A protein surface that exposes aromatic rings beside charged side chains and polar loops poses a mixed chemical problem: a binder has to cover the rings while replacing the water it strips from the polar groups. The target here, a member of the cold-shock DNA-binding protein family from Hyphomicrobiales, has such a surface.

Target sequence: MNFFCVTITRNVRVCALEKNMTTGTVKWFNGQKGFGFIQPDDGGNDVFVHVSAVERAGLAGLAEGQKVNFELKTDKMRGKVSAENLSLA

Starting minibinder, 80 residues: DEEDDDDEMFRKMLEILNKMLRKVEGGDADRDELENMRNNVDNIRDFAEENSSAGDPLAEEVLSKAELLEEKIDEAMKKS

Computed backbone of the complex, before any changes:
């Protein structure tokens, strides 16, 4: 359950709140192949991460065992989930 | 070194697939978990197909196990 305090201004809840923010440990990553997997600390299923999300975060790559914060983005039409909005934890 | 990196990639994919298969066969996965597993299998299969050489036995094993797991997940979702 994600709860953020966004009462500062009048708007709000617009942003940071997709929920699905979590912390995980990089299980494996290969920048040459363009993907990897993150094991969530919550014990959920491993999460796919694409190199484009790593590059968008300004990272050169991920190392096995690296702690990261990330957001799950779900394509509800197909049920595909991948990690986005990465940052080092 | 690059060939070792490919083998490591496929071995990690196999570990992930085997974990999911045990969970599906054990009957502990609910529908939300089954849907998430299907997503992971689809991603694994797509990337194994894009990143494999023809005749690579590890890549073929990953693809074969992914297909088996998709079938078992689909069966579990229909019966649940």
């Amino acid at each position: 359950m994600n709860f953020f305090c966004v009462t500062i201004t009048r708007n709000v809840r617009v942003c940071a709140l997709e929920k699905n923010m979590t912390t995980g440990t990089v299980k494996w990553f290969n920048g040459q192949k363009g993907f990897g997997f993150i094991q969530p600390d919550d014990g959920g299923n491993d999460v796919f991460v694409h190199v484009s999300a790593v590059e968008r975060a300004g990272l050169a790559g991920l190392a096995e065992g690296q702690k990261v914060n990330f957001e799950l983005k779900t394509d509800k039409m197909r049920g595909k989930v991948s990690a986005e909005n990465l940052s080092l934890a | 070194d690059e060939e070792d990196d490919d083998d490591e990639m496929f071995r990690k994919m196999l570990e992930i697939l085997n974990k999911m298969l045990r969970k599906v066969e054990g009957g502990d996965a609910d529908r939300d978990e089954l849907e998430n597993m299907r997503n992971n299998v689809d991603n694994i299969r797509d990337f194994a197909e894009e990143n494999s050489s023809a005749g690579d036995p590890l890549a073929e094993e990953v693809l074969s196990k992914a297909e088996l797991l998709e079938e078992k997940i689909d069966e579990a979702m229909k019966k649940s």

Two binder helices face the target's strands and neighboring loops. All structures and binding outcomes here are predictions from modelled complexes, not measurements. Each step makes one or two swaps in the binder, starting from the best design so far and being compared with it.

## Step 1: Positions 9 and 42

What happens with M9->F in helix 1 and D42->E in helix 2?

Result: Predicted binding is about the same, and neither swap is kept. Binder F9 lies against target W28, K33 and F35 as methionine does, so the ring seems to add little. The longer E42 reaches target K80 more fully, and binder N40 meets target F37, but binder E8 leaves target W28.

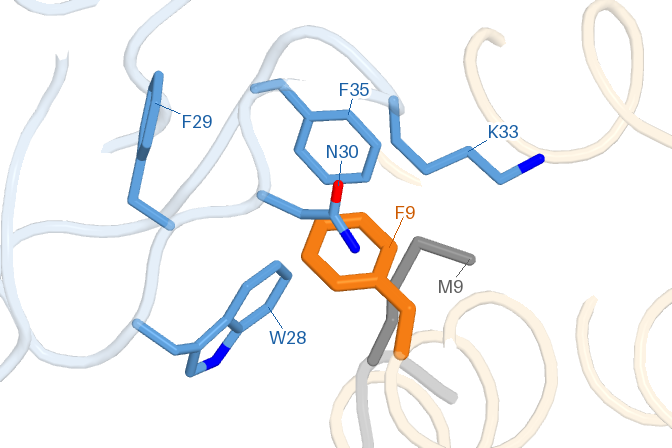
M9->F beside target W28, K33 and F35, with the old side chain gray, the new one orange and target residues blue. Here and below, any dashes link polar atoms that lie close in one sampled model; only those that persist from model to model count as bonds in the text.

## Step 2: Positions 6 and 8

How do D6->G and E8->F, early in helix 1, fare?

Result: The calculation disfavors the pair, which is dropped. Beforehand, binder D6 forms a salt bridge with target K33, while E8 rests on target W28 near the like charge of target E64. The variant cannot be placed reliably. Losing the bridge, or loosening the helix with glycine, may outweigh any relief of repulsion.

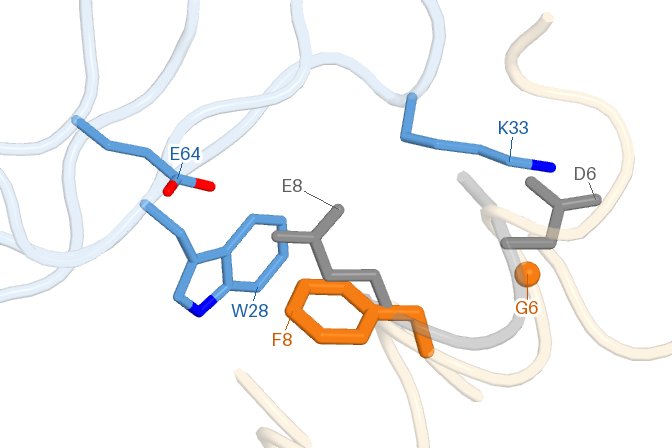
D6->G and E8->F with target W28, K33 and E64.

## Step 3: Position 23

Does K23->R in helix 1 make a difference?

Result: The two designs are level by the score, so lysine stays. It only grazes target N45, and arginine finds no lasting partner. Binder E8 again slips off target W28, at no evident cost.

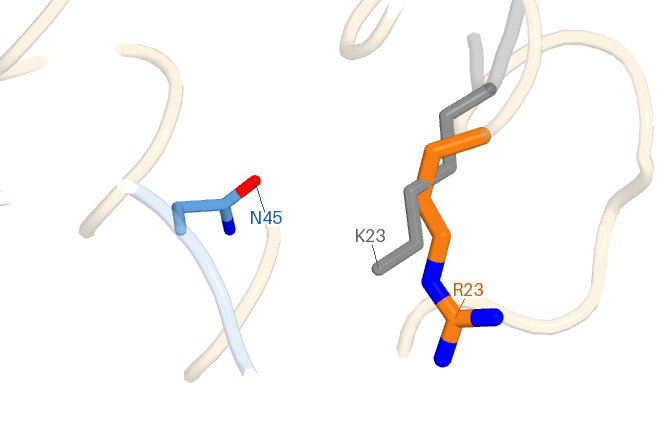
K23->R with target N45.

## Step 4: Position 39

What does N39->Y do in helix 2?

Result: The variant is predicted to bind more weakly and is set aside. Binder N39 fits against target K80 and V81 and hydrogen-bonds to the V81 backbone. Tyrosine yields no dependable arrangement, plausibly because its ring is too large for so close an approach.

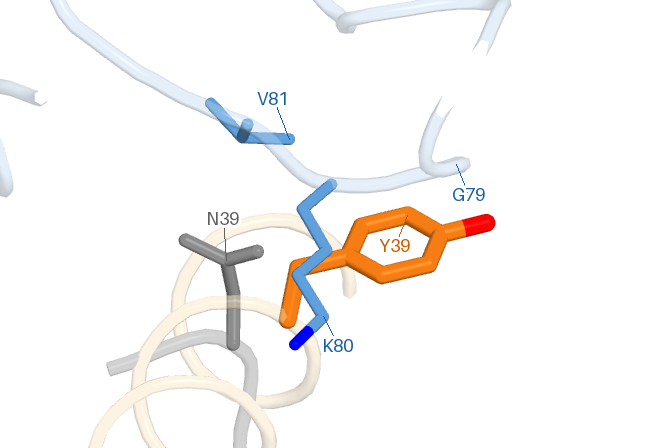
N39->Y with target G79, K80 and V81.

## Step 5: Positions 33 and 36

What follows from E33->S and N36->H in helix 2?

Result: The modelled interface improves, and both swaps carry forward. Where binder E33 only brushes target N45, S33 hydrogen-bonds to it through its own backbone. Binder H36 retains asparagine's contact with target N45, adds target V47 and bonds to the backbone of target D46. Its ring can offer packing surface and a polar partner at once, though this step cannot divide the credit. Binder E8 loses contact with target W28.

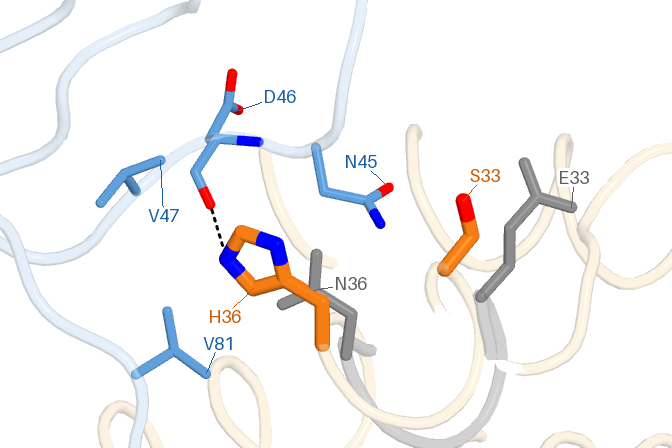
E33->S and N36->H with target N45, D46, V47 and V81.

## Step 6: Position 6

How does the design respond to D6->Q in helix 1?

Result: This swap is expected to reduce affinity, so aspartate stays. The salt bridge to target K33 dwindles to a glancing contact, and a new hydrogen bond from binder K23 to the target G43 backbone does not compensate. Glutamine is polar but neutral, which suggests that the charge itself matters.

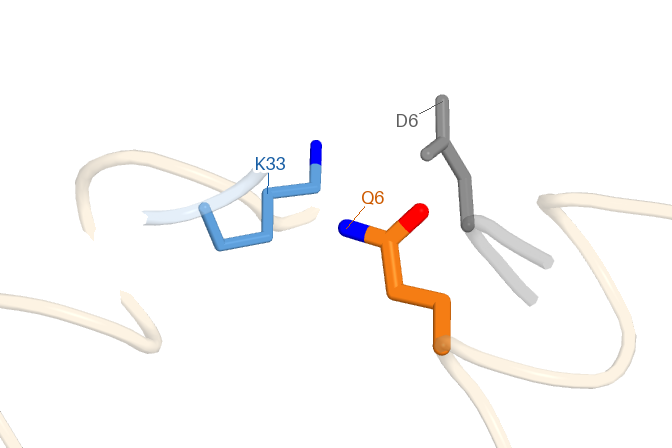
D6->Q with target K33.

## Step 7: Position 43

What is the effect of N43->E in helix 2?

Result: Expected affinity hardly moves, and the swap is not adopted. Both side chains touch target F48. Glutamate turns a hydrogen bond with target K80 into a salt bridge, and binder S33 gains a bond to target N45. The cost of taking a charge partly out of water may cancel these gains.

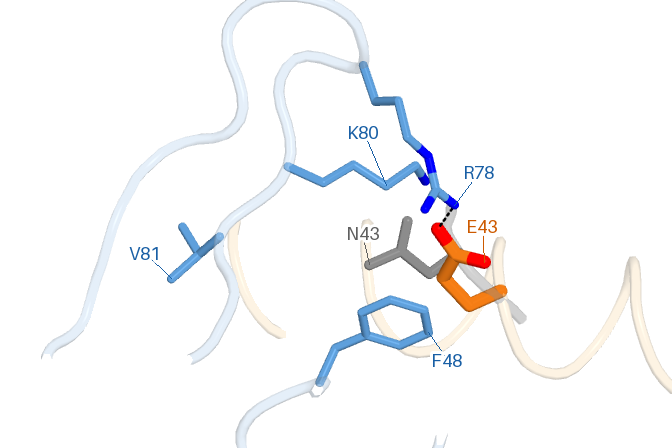
N43->E with target F48, R78, K80 and V81.

## Step 8: Position 44

Does I44->A in helix 2 alter the prediction?

Result: Alanine is inferior by the score, and isoleucine remains. Binder I44 rests on target F37, whereas the variant has no well-defined placement. A lone methyl group probably leaves a gap, either at the target's ring or between the binder's helices.

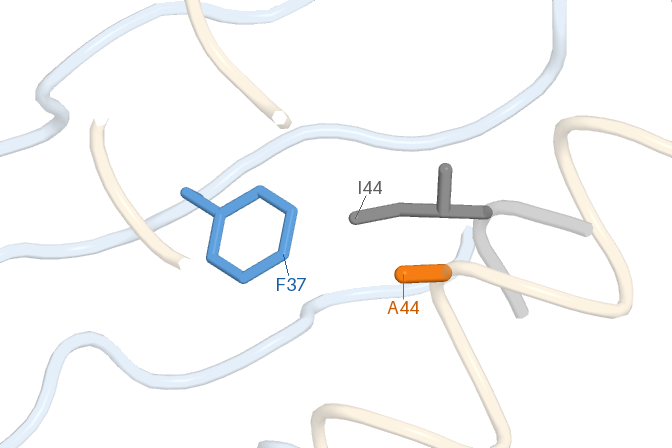
I44->A with target F37.

## Step 9: Position 23

What comes of K23->F in helix 1?

Result: The calculation has no clear preference, so lysine is retained. Its hydrogen bond to target N45 disappears, and phenylalanine settles on nothing in the target. New contacts elsewhere, binder E8 with target W28 and binder I44 with target F48, may offset the loss.

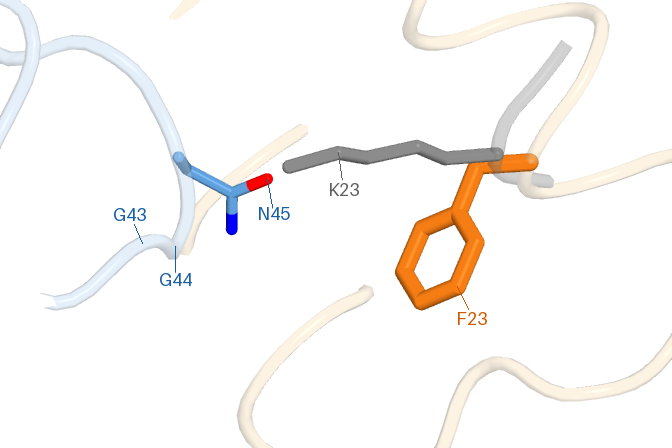
K23->F with target G43, G44 and N45.

## Step 10: Positions 40 and 42

How do N40->K and D42->V in helix 2 fare together?

Result: The variant is predicted to bind far more weakly and is discarded. Binder N40 touches target F37 and bonds to the backbone of target D46, while binder D42 only skims target K80. No trustworthy complex emerges after the swaps. A long, charged lysine at the more engaged position is the likelier cause, but valine, a poor helix former, could contribute.

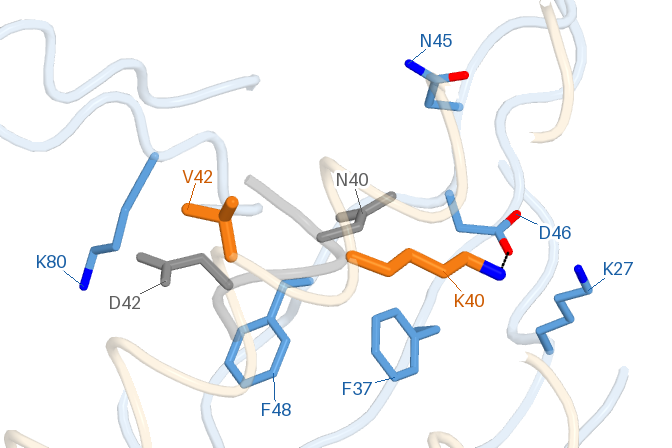
N40->K and D42->V with target F37, D46 and K80.

## Step 11: Positions 12 and 16

What happens when helix 1 takes K12->E and I16->Y?

Result: The calculation strongly disfavors the pair, and neither is kept. Binder K12 lies on target W28 and pairs with target E64, and binder I16 covers target F37. The variant's position is too uncertain to read new contacts. Charge reversal may repel E64, and tyrosine may crowd the aromatic surface, but their effects cannot be separated.

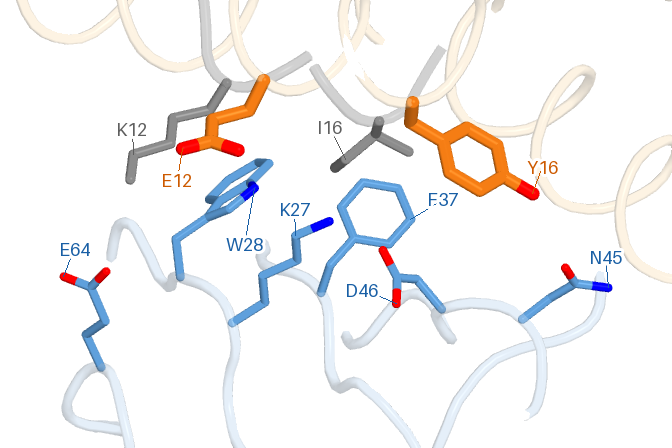
K12->E and I16->Y with target W28, F37 and E64.

## Step 12: Position 43

What does N43->I do in helix 2?

Result: It is expected to enhance affinity and joins the best design so far. Isoleucine keeps the contact with target F48 but gives up the hydrogen bond to target K80. The binder's D46 also loses its salt bridge to that lysine, while binder S33 gains a bond to target N45. Since glutamate brings no net gain here, nonpolar cover for F48 seems more valuable than polar pairing.

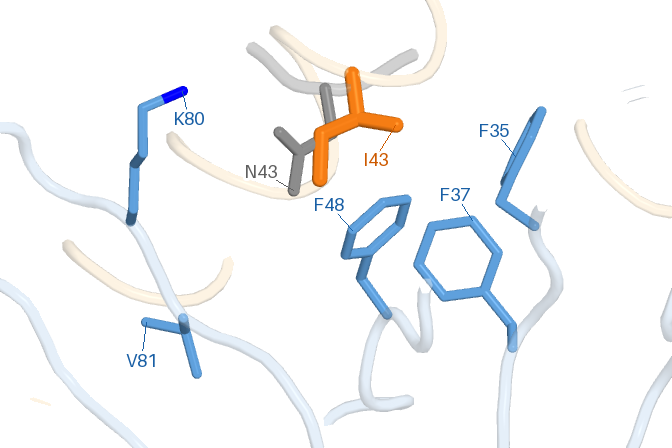
N43->I with target F35, F37, F48 and K80.

## Step 13: Positions 26 and 36

What follows from G26->A in helix 1 and H36->N in helix 2?

Result: The modelled interface deteriorates sharply, and both swaps are rejected. Binder position 26 has no stable target contact in either form. At 36, asparagine loses target V47 and the bond to the target D46 backbone, and scarcely reaches N45 and V81. Binder S33 also loses a bond to target N45, and binder N39 its packing on target V81. This points to histidine as an anchor, although an effect of alanine on the fold is not excluded.

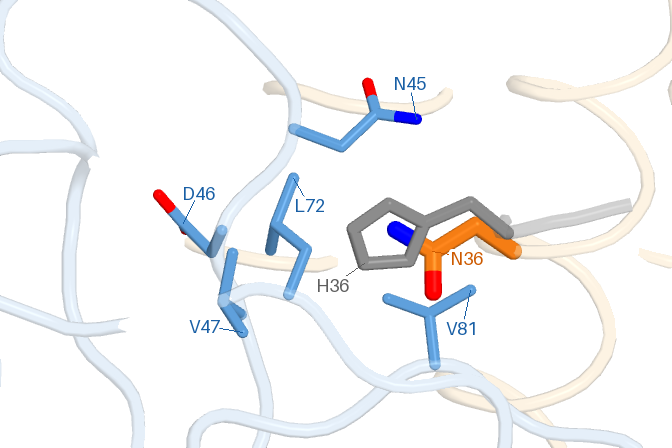
H36->N with target N45, D46, V47 and V81.

## Step 14: Position 39

How does the design respond to N39->S in helix 2?

Result: It is predicted to bind more tightly, and serine carries forward. Serine preserves asparagine's contacts with target K80 and V81, including the backbone hydrogen bond. In helix 1, binder I16 gains target W28, and E15 pairs with target K27 while nearing the like charge of target D46. Binder K12 loses its bridge to target E64. Given the tyrosine result, a small residue may let the whole binder seat better.

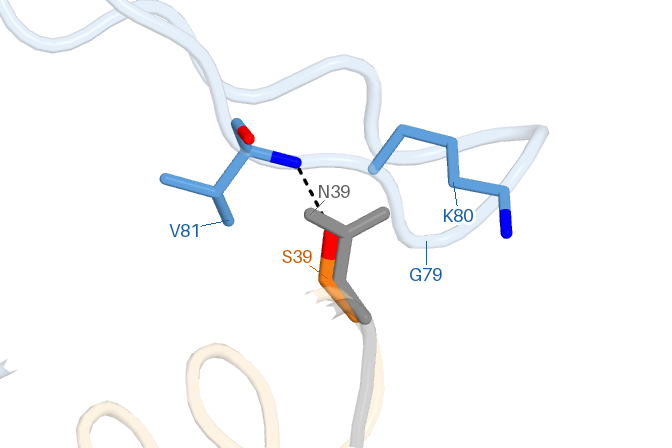
N39->S with target G79, K80 and V81.

## Step 15: Position 37

What is the effect of M37->D in helix 2?

Result: Aspartate is inferior by the score, so methionine stays. Packing against target N45 gives way to a hydrogen bond, and binder E15 moves away from target K27 and D46. The new bond apparently does not repay the lost packing and salt bridge.

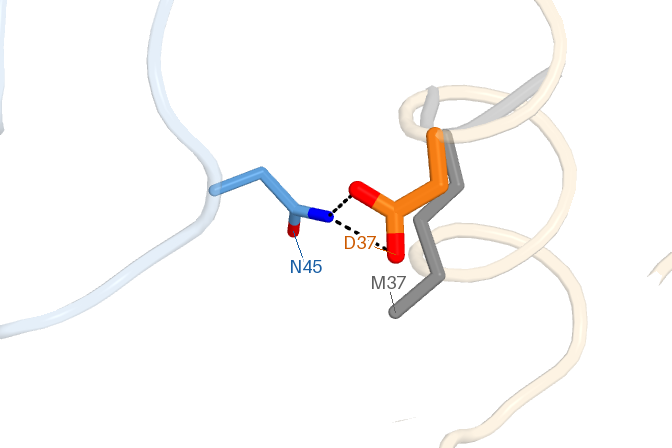
M37->D with target N45.

## Step 16: Position 23

What does K23->R do in helix 1 of the present design?

Result: Predicted affinity is essentially unchanged, and lysine stays. Both side chains hydrogen-bond to target N45 and the backbone of target G43, so they appear to be interchangeable donors here.

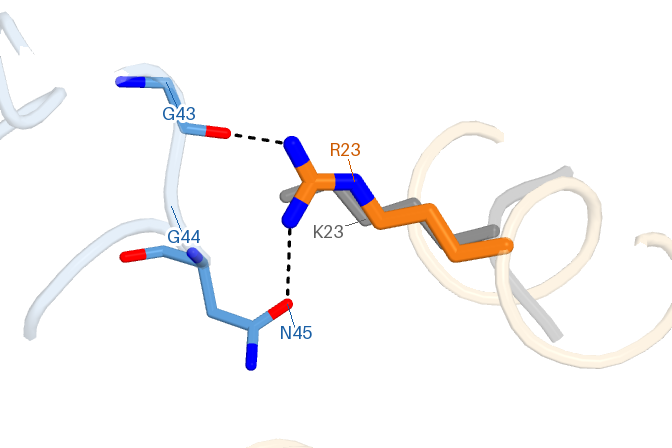
K23->R with target G43, G44 and N45.

## Step 17: Positions 23 and 80

What happens when K23->R is combined with S80->L at the binder's C-terminus?

Result: The pair is favored by the calculation and is kept. Binder R23 makes lysine's hydrogen bonds and also lies against target G44. Neither serine nor leucine at the terminus holds a contact with the target. Arginine alone makes no difference, so leucine seems to play a part, but the contacts do not explain how.

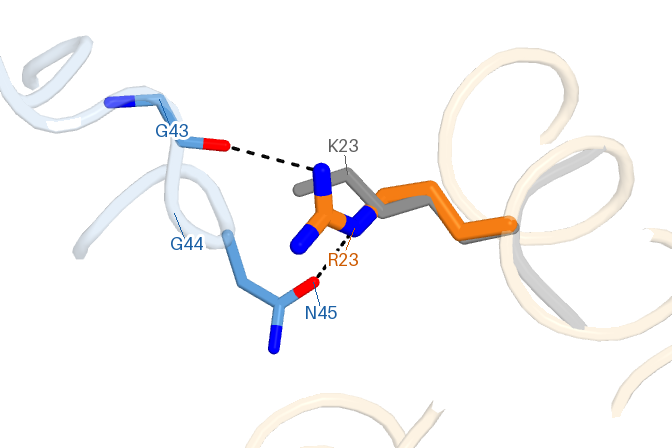
K23->R beside target G43, G44 and N45.

## What the target wants

The best design overall carries K23->R, E33->S, N36->H, N39->S, N43->I and S80->L. It is far superior to the start by the score, and its interface is modelled with confidence.

Final sequence: DEEDDDDEMFRKMLEILNKMLRRVEGGDADRDSLEHMRSNVDIIRDFAEENSSAGDPLAEEVLSKAELLEEKIDEAMKKL

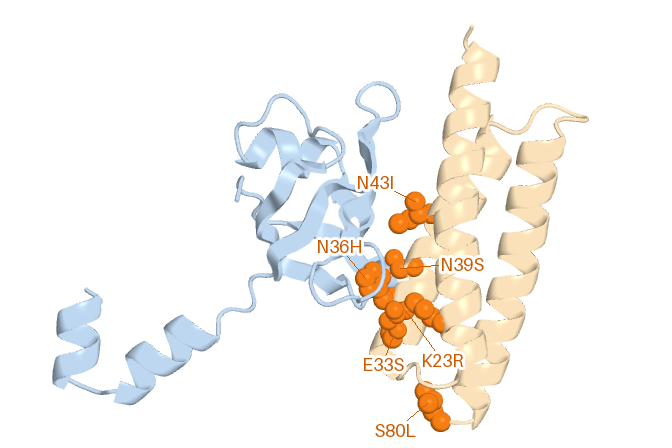
The final complex, with the target pale blue, the binder pale orange and side chains that differ from the start as orange spheres.

The predictions favor nonpolar cover for target W28, F35, F37 and F48, supplied by binder M9, M13, I16, I43 and F47. Isoleucine is also preferred to alanine at binder position 44, although it is not among the final direct contacts.

Beside this patch, they favor side chains that reach the target's backbone: histidine at binder position 36 and asparagine at 40 for target D46, and a small serine at 39 for target V81. Binder S33, M37 and R23 engage the loop around target N45, with position 23 tolerating varied side chains.

At the edges, they favor an acid at binder position 6 for target K33. The final model also pairs binder E15, K19 and D42 with target K27, D46 and K80, respectively.

The predictions argue against bulk at binder position 39, neutralizing 6, shortening 44 and placing aspartate at 37. On the less direct evidence of paired swaps, they also discourage losing H36, putting lysine at 40, and combining an acid at 12 with tyrosine at 16.